The target is a phosphoesterase from the Terrabacteria group: MTARIAVLSDVHGNALALEAVRKAIRKEKPDAILVAGDHALNGPDPVGAIAVLREMETEGAIIVQGNTDIAVADADYGAAFPWMAEGVPDPLRIAAEWAHNALDDEALSWLRRLPAERRLRIGETLVLVTHASPGSQTAGFDKDLDAGTTLERMSRTDARIICCGHTHLPEVRDFGWKQIVNDGSAGYVFDGDPTASWALVTLDDETVTAEIRRAEFDVLAVANAVSARSLPGDVYRAATIRTGKLVR

The starting binder is a nanobody, numbered sequentially along its chain: QVQLVESGGGLVQPGGSLRLSCAASGFSISDNNMGWYRQAPGKQRELVARFYNNGKTYYADSVKGRFTISGDNAKNTVYLQMNSLKPEDTAVYYCNALTAPTPTRTYLVLYWGQGTQVTVSS

All structures and outcomes here are computed predictions, and none has been confirmed by experiment.

Is Leu110Pro bad news for binding? In the binder's CDR3, Leu110 rests against the target's Asp31 and Ile122 and shares a backbone hydrogen bond with its Arg121. Yes, predicted binding suffers badly compared with the starting design. No reliable binding pose emerges. Proline lacks an amide hydrogen and constrains the chain, so it probably disrupts the backbone pairing.

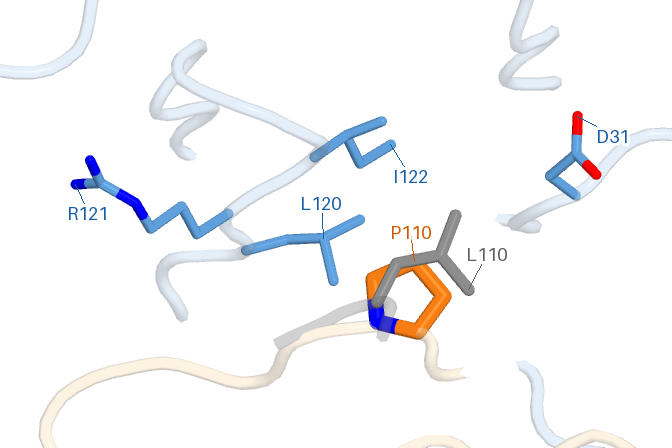
Leu110Pro near target Asp31, Arg121 and Ile122, with the old side chain gray, the new one orange and target residues blue. Here and below, any dashes link polar atoms that lie close in one sampled model; a bond that most other predictions lack is treated as absent in the text.

Would you expect Leu98Trp to help the binder engage the target? Leu98, also in CDR3, only grazes target Gly60, Ile62 and Leu120. No, it is predicted to hinder engagement severely. The binder cannot be placed with confidence, perhaps because the available space is too small for an indole ring.

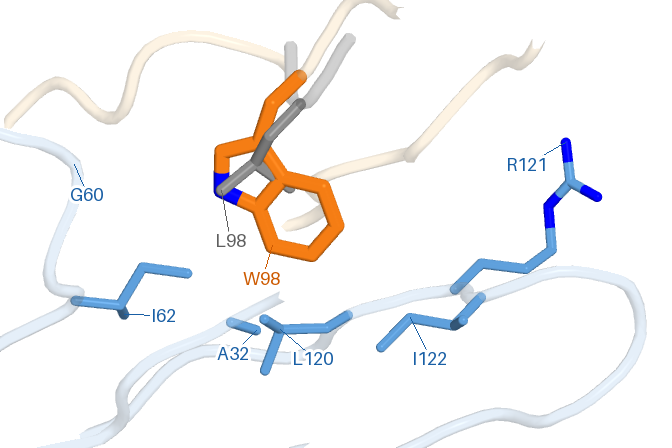
Leu98Trp among target Ala32, Gly60, Ile62 and Leu120.

How does predicted affinity change with Arg50Phe and Val109Tyr together? Arg50 in CDR2 has no consistent target contact, while Val109 in CDR3 lies against target Arg121. Predicted affinity falls sharply. There is no dependable pose to inspect, and either new aromatic ring, or both, could be responsible.

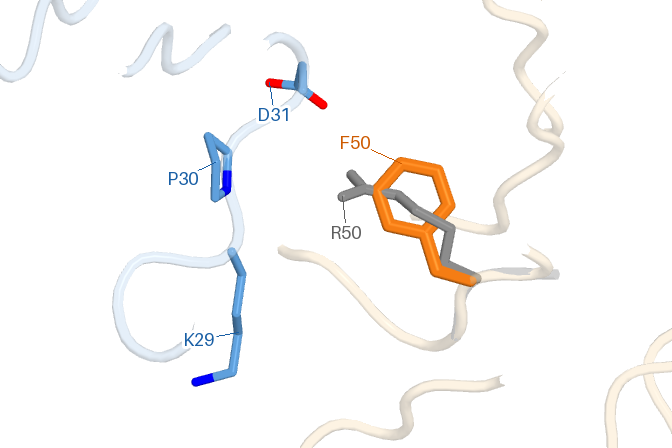
Arg50Phe, overlaid on the earlier design's pose, near target Lys29, Pro30 and Asp31.

Does Leu98Asp improve complementarity at the interface? It replaces the leucine that brushes target Gly60, Ile62 and Leu120 with a short, charged side chain. No, modelled binding is far worse. No convincing complex forms, plausibly because a carboxylate gives up water in this largely nonpolar spot and gets little in return.

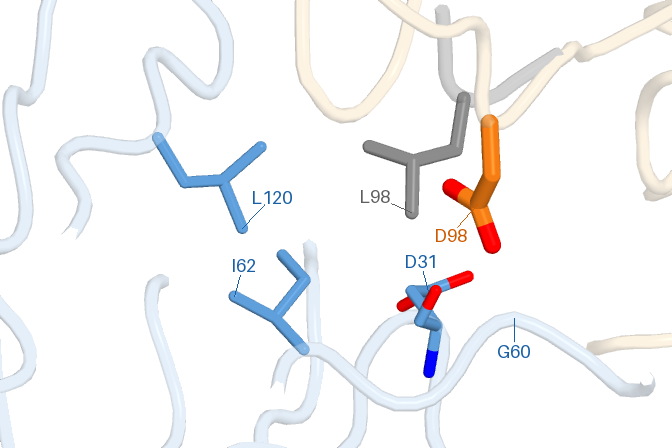
Leu98Asp, overlaid on the earlier design's pose, near target Asp31, Gly60, Ile62 and Leu120.

Is the variant with Arg50Gln and Leu110Val a stronger binder than the starting design? Binder Arg50 has no steady partner, whereas Leu110 touches target Asp31 and Ile122 and pairs with the target backbone at Arg121. No, it is predicted to be much weaker. Its pose is uncertain. The shorter, branched valine may not reach where leucine does, but this step cannot separate that effect from the loss of arginine.

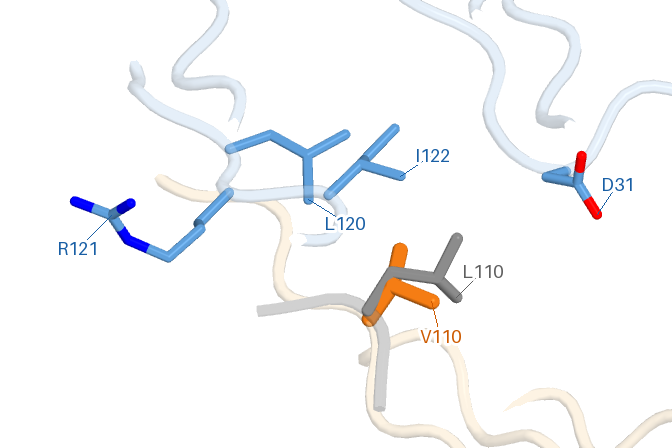
Leu110Val, overlaid on the earlier design's pose, beside target Asp31, Arg121 and Ile122.

Does Leu108Trp spell trouble for binding? Leu108 in CDR3 sits against target Ile62 and Arg118, with backbone hydrogen bonds to target Arg119 and Arg121. No, predicted binding rises, and this becomes the best design so far. Tryptophan keeps those contacts and also reaches target Leu120, suggesting that its broad ring covers the hydrophobic patch more fully. Elsewhere, binder Asn54 gains a hydrogen bond to target Thr58, while binder Tyr107 loses touch with target Leu126.

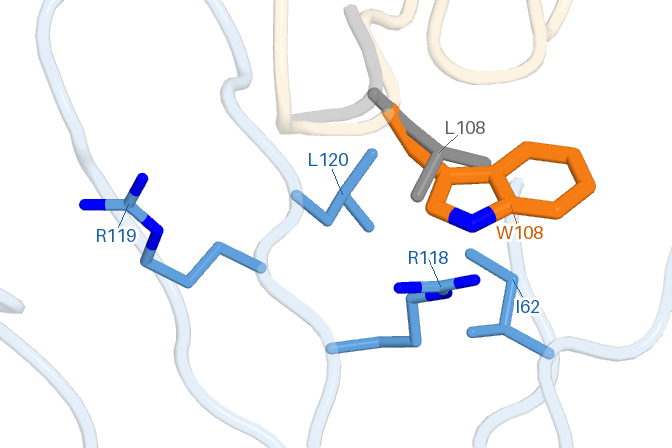
Leu108Trp with target Ile62, Arg118, Arg119 and Leu120.

With Trp108 carried forward, should Leu110Met help the binder engage? The leucine still meets target Asp31 and Ile122 and bonds to the backbone of target Arg121. No, predicted engagement seems unaffected, so leucine stays. Methionine makes the same contacts, although binder Leu47 slips off target Lys29. A flexible hydrophobic chain with enough reach can apparently do the same job.

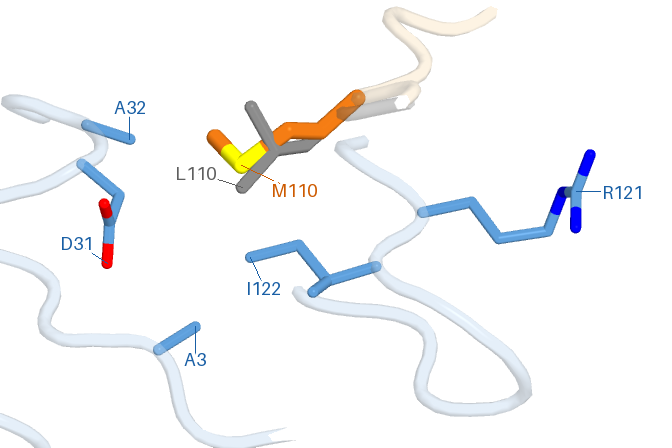
Leu110Met near target Ala3, Asp31, Arg121 and Ile122.

What happens to predicted affinity with Tyr52Phe and Tyr58His? Both lie in CDR2, where Tyr52 leans on target Glu59 and Tyr58 just reaches target Lys29. Predicted affinity holds about steady, and neither substitution is kept. Phe52 retains the Glu59 contact, hinting that the ring matters more than the hydroxyl. His58 skims target Arg26, and binder Trp108 loses contact with target Arg118.

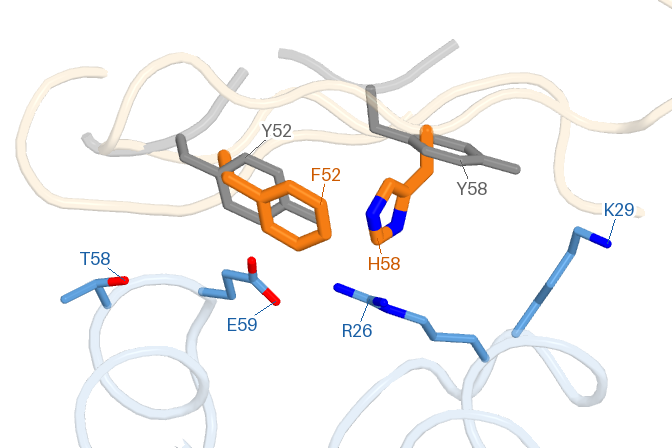
Tyr52Phe and Tyr58His with target Arg26, Lys29, Thr58 and Glu59.

Does Leu98Tyr make the two surfaces fit better? In the best design so far, binder Leu98 lightly touches target Asp31, Ala32, Gly60 and Leu120. No, computed binding worsens. Yet tyrosine presses against target Ala32, Gly60, Ile62 and Leu120 and hydrogen bonds to the Gly60 backbone, while binder Trp112 gains contact with target Asp31. These contacts do not explain the decline, though crowding would fit the earlier result with tryptophan here.

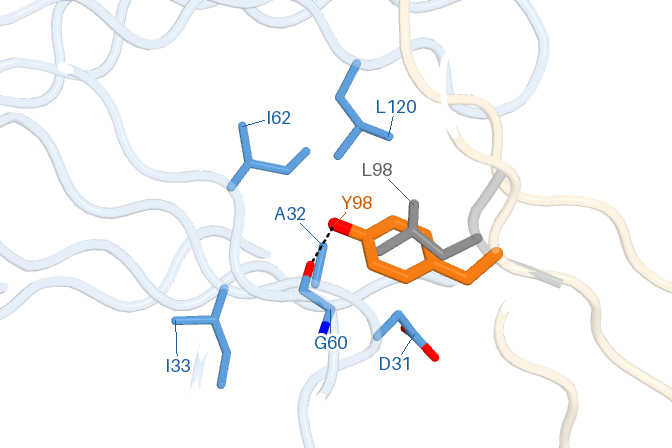
Leu98Tyr among target Ala32, Gly60, Ile62 and Leu120.

Is the Tyr107Asp variant a stronger binder than the best design so far? Tyr107 in CDR3 lies against target Arg119 and Arg121. Yes, it is predicted to be stronger, and Asp107 is carried forward with Trp108. Aspartate still touches Arg119 and now forms salt bridges with both arginines. A negative charge probably suits this positive patch better than a neutral ring does.

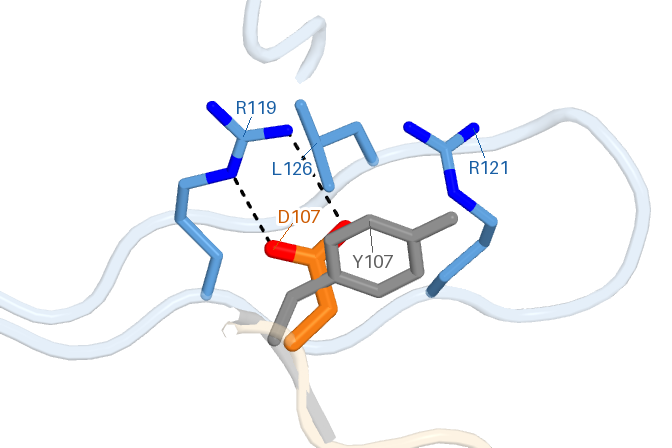
Tyr107Asp beside target Arg119, Arg121 and Leu126.

Are Tyr58Trp and Pro101Thr bad news for binding? Binder Tyr58 now hydrogen bonds to target Lys29, and Pro101 in CDR3 grazes target Arg118. Yes, predicted binding suffers. Trp58 touches Lys29 without the hydrogen bond, and Thr101 finds no steady partner. Binder Arg105 and Thr106 gain backbone hydrogen bonds to target Arg118 and Arg119, respectively. However, binder Asp107 loses its packing against target Arg119 and its salt bridge to target Arg121, and binder Trp108 leaves Arg118. The losses may outweigh the gains, but neither substitution can be blamed alone.

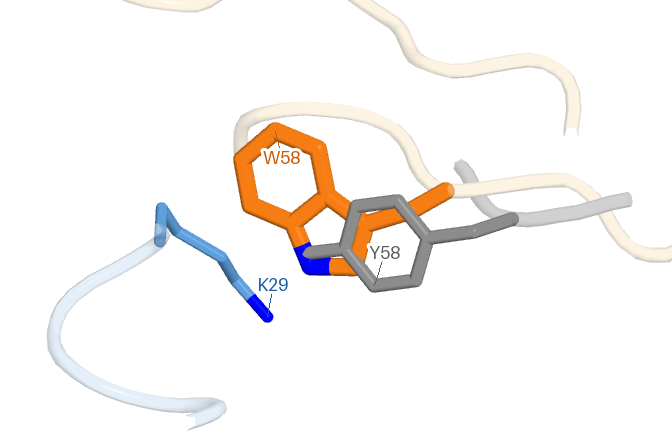
Tyr58Trp beside target Lys29.

Would you expect Ser28Thr with Tyr58Asp to aid engagement? Ser28 in CDR1 makes no lasting target contact, and binder Tyr58 has its hydrogen bond to target Lys29. Yes, the pair is predicted to help, and both join the best design so far. Asp58 forms a salt bridge with Lys29, while Thr28 still has no steady contact. Binder Asn54 settles against target Thr58, and binder Trp108 loses target Arg118. The new charge pair is the likelier cause, though this step does not isolate it.

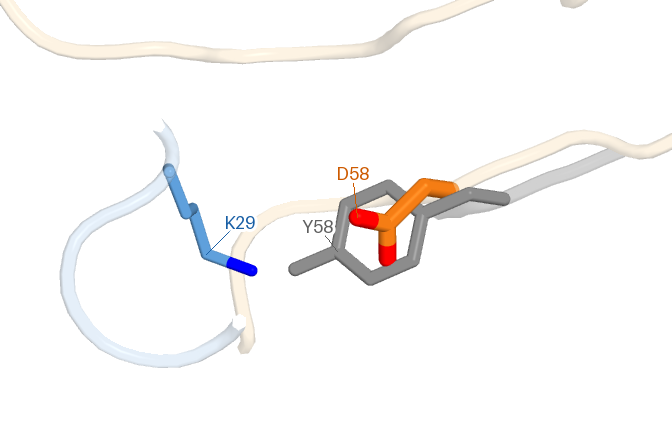
Tyr58Asp beside target Lys29.

How does predicted affinity respond to Arg50Gly? At this stage, binder Arg50 donates a hydrogen bond to the backbone of target Pro30. Predicted affinity falls. Glycine makes no consistent contact, and binder Leu98 loses its hold on target Ala32. Binder Arg45 gains a hydrogen bond to the target's Thr2 backbone and binder Trp108 regains target Arg118, apparently without making up the difference. Arginine's long reach seems useful, even though it had no regular partner at the start.

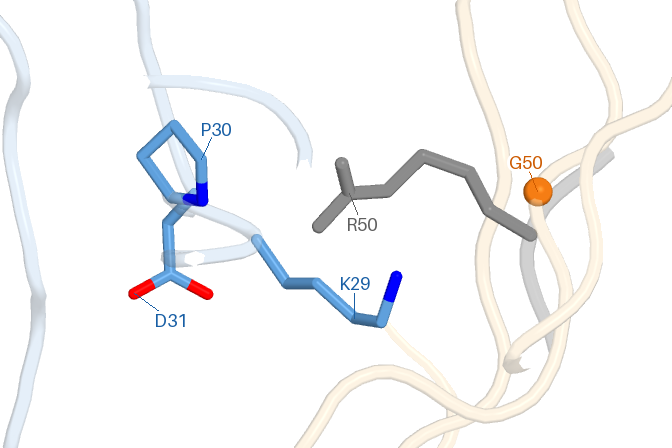
Arg50Gly near target Lys29, Pro30 and Asp31.

Do Tyr52Asp and Leu98Ile improve complementarity? Binder Tyr52 rests on target Glu59, and binder Leu98 on target Ala32. No, modelled binding worsens greatly. Ile98 keeps the Ala32 contact, while Asp52 touches target Thr58 instead of Glu59. Binder Trp108 regains target Arg118, but hydrogen bonds vanish from binder Tyr37, Arg50 and Asn54 to target Asp31, Pro30 and Thr58, respectively. Repulsion between Asp52 and Glu59 could unsettle this face, although isoleucine's different branching may also contribute.

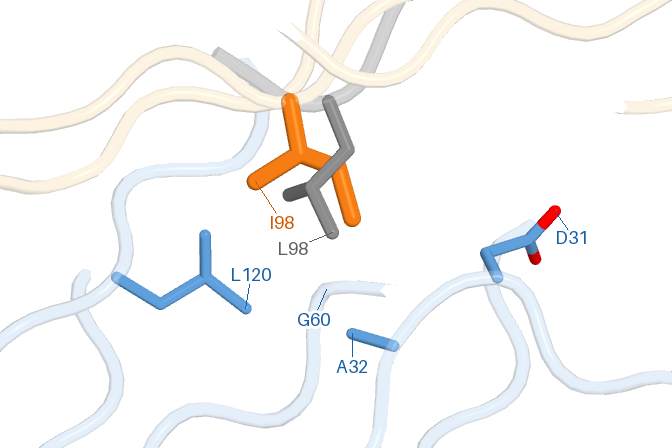
Leu98Ile among target Asp31, Ala32, Gly60 and Leu120.

Do Asp58Glu and Leu98Asn give a stronger binder than the best design so far? Binder Asp58 pairs with the charge of target Lys29, and binder Leu98 contacts target Ala32. No, the predicted binding is weaker. Glu58 preserves the salt bridge, whereas Asn98 only brushes target Asp31, Ala32, Gly60, Ile62 and Leu120. Binder Arg45 adds a hydrogen bond to the target's Thr2 backbone. A polar amide in a mostly nonpolar site is a plausible cause, but the longer acid cannot be ruled out.

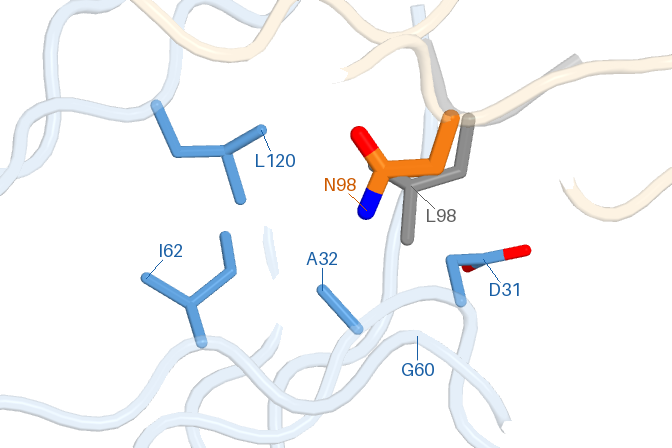
Leu98Asn among target Asp31, Ala32, Gly60, Ile62 and Leu120.

Is Asp58Gly bad news for binding? The binder's aspartate holds the salt bridge to target Lys29. Yes, predicted binding suffers. Glycine has no stable target contact, and no other contacts change. This supports a contribution from the salt bridge, although glycine may also loosen the backbone.

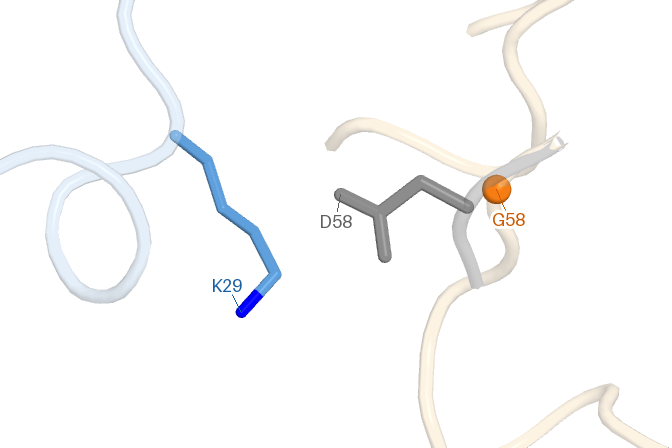
Asp58Gly beside target Lys29.

Would you expect Thr106Arg to help the binder engage? Thr106 in CDR3 makes only glancing contact with target Arg118. No, computed engagement is about the same, and threonine stays. The new arginine finds no regular partner, while binder Trp108 regains Arg118. The side chain may point into solvent, where its charge would matter little.

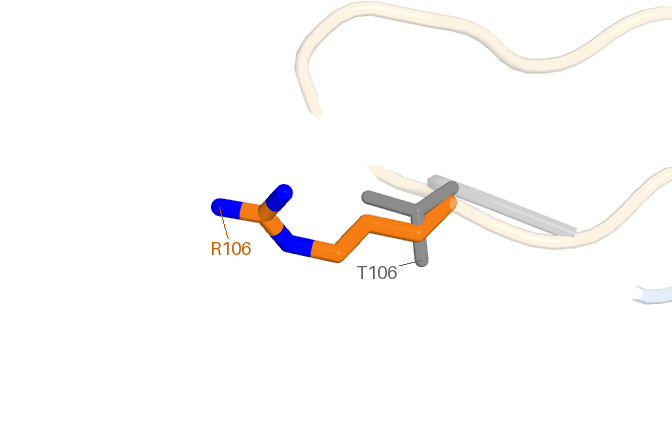
Thr106Arg, with no target residue close enough to be drawn.

The best design overall carries Ser28Thr, Tyr58Asp, Tyr107Asp and Leu108Trp. Its interface is modelled with confidence, and it is predicted to bind far better than the starting design.

Its sequence is: QVQLVESGGGLVQPGGSLRLSCAASGFTISDNNMGWYRQAPGKQRELVARFYNNGKTDYADSVKGRFTISGDNAKNTVYLQMNSLKPEDTAVYYCNALTAPTPTRTDWVLYWGQGTQVTVSS

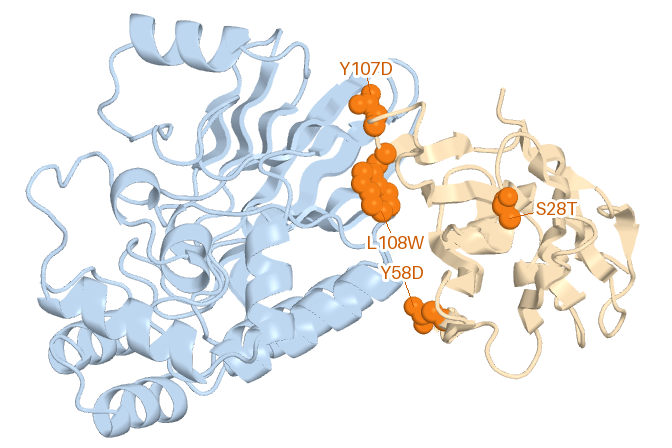
The whole final complex, with the target pale blue, the binder pale orange and the side chains that differ from the start as orange spheres.

So what does this target want from a binder? The predictions favor a CDR3 that pairs its backbone with target Arg119 and Arg121 through positions 108 and 110. Along that stretch they favor an acid at 107 facing those arginines, a broad aromatic at 108 over target Ile62 and Leu120, and leucine or methionine at 110 against target Asp31 and Ile122. At binder position 98, nothing tried matches leucine.

In CDR2, they favor aspartate at 58 opposite target Lys29, arginine at 50 reaching the target's Pro30 backbone, and probably an aromatic ring at 52 against target Glu59. In the final model, binder Asn54 also bonds to target Thr58 and binder Lys56 bridges to target Glu55 and Glu59, while framework Tyr37, Leu47 and Trp112 meet target Asp31, Lys29 and Met1, respectively. None of these supporting positions is tested by substitution.

The predictions argue against proline at binder position 110, large rings or an acid at 98, and glycine at 50 or 58. Aspartate at 52, tyrosine at 109 and valine at 110 are also suspect, though each appears only alongside another substitution. Extra contacts alone do not ensure better predicted binding: the size and charge of each side chain have to suit the patch it faces.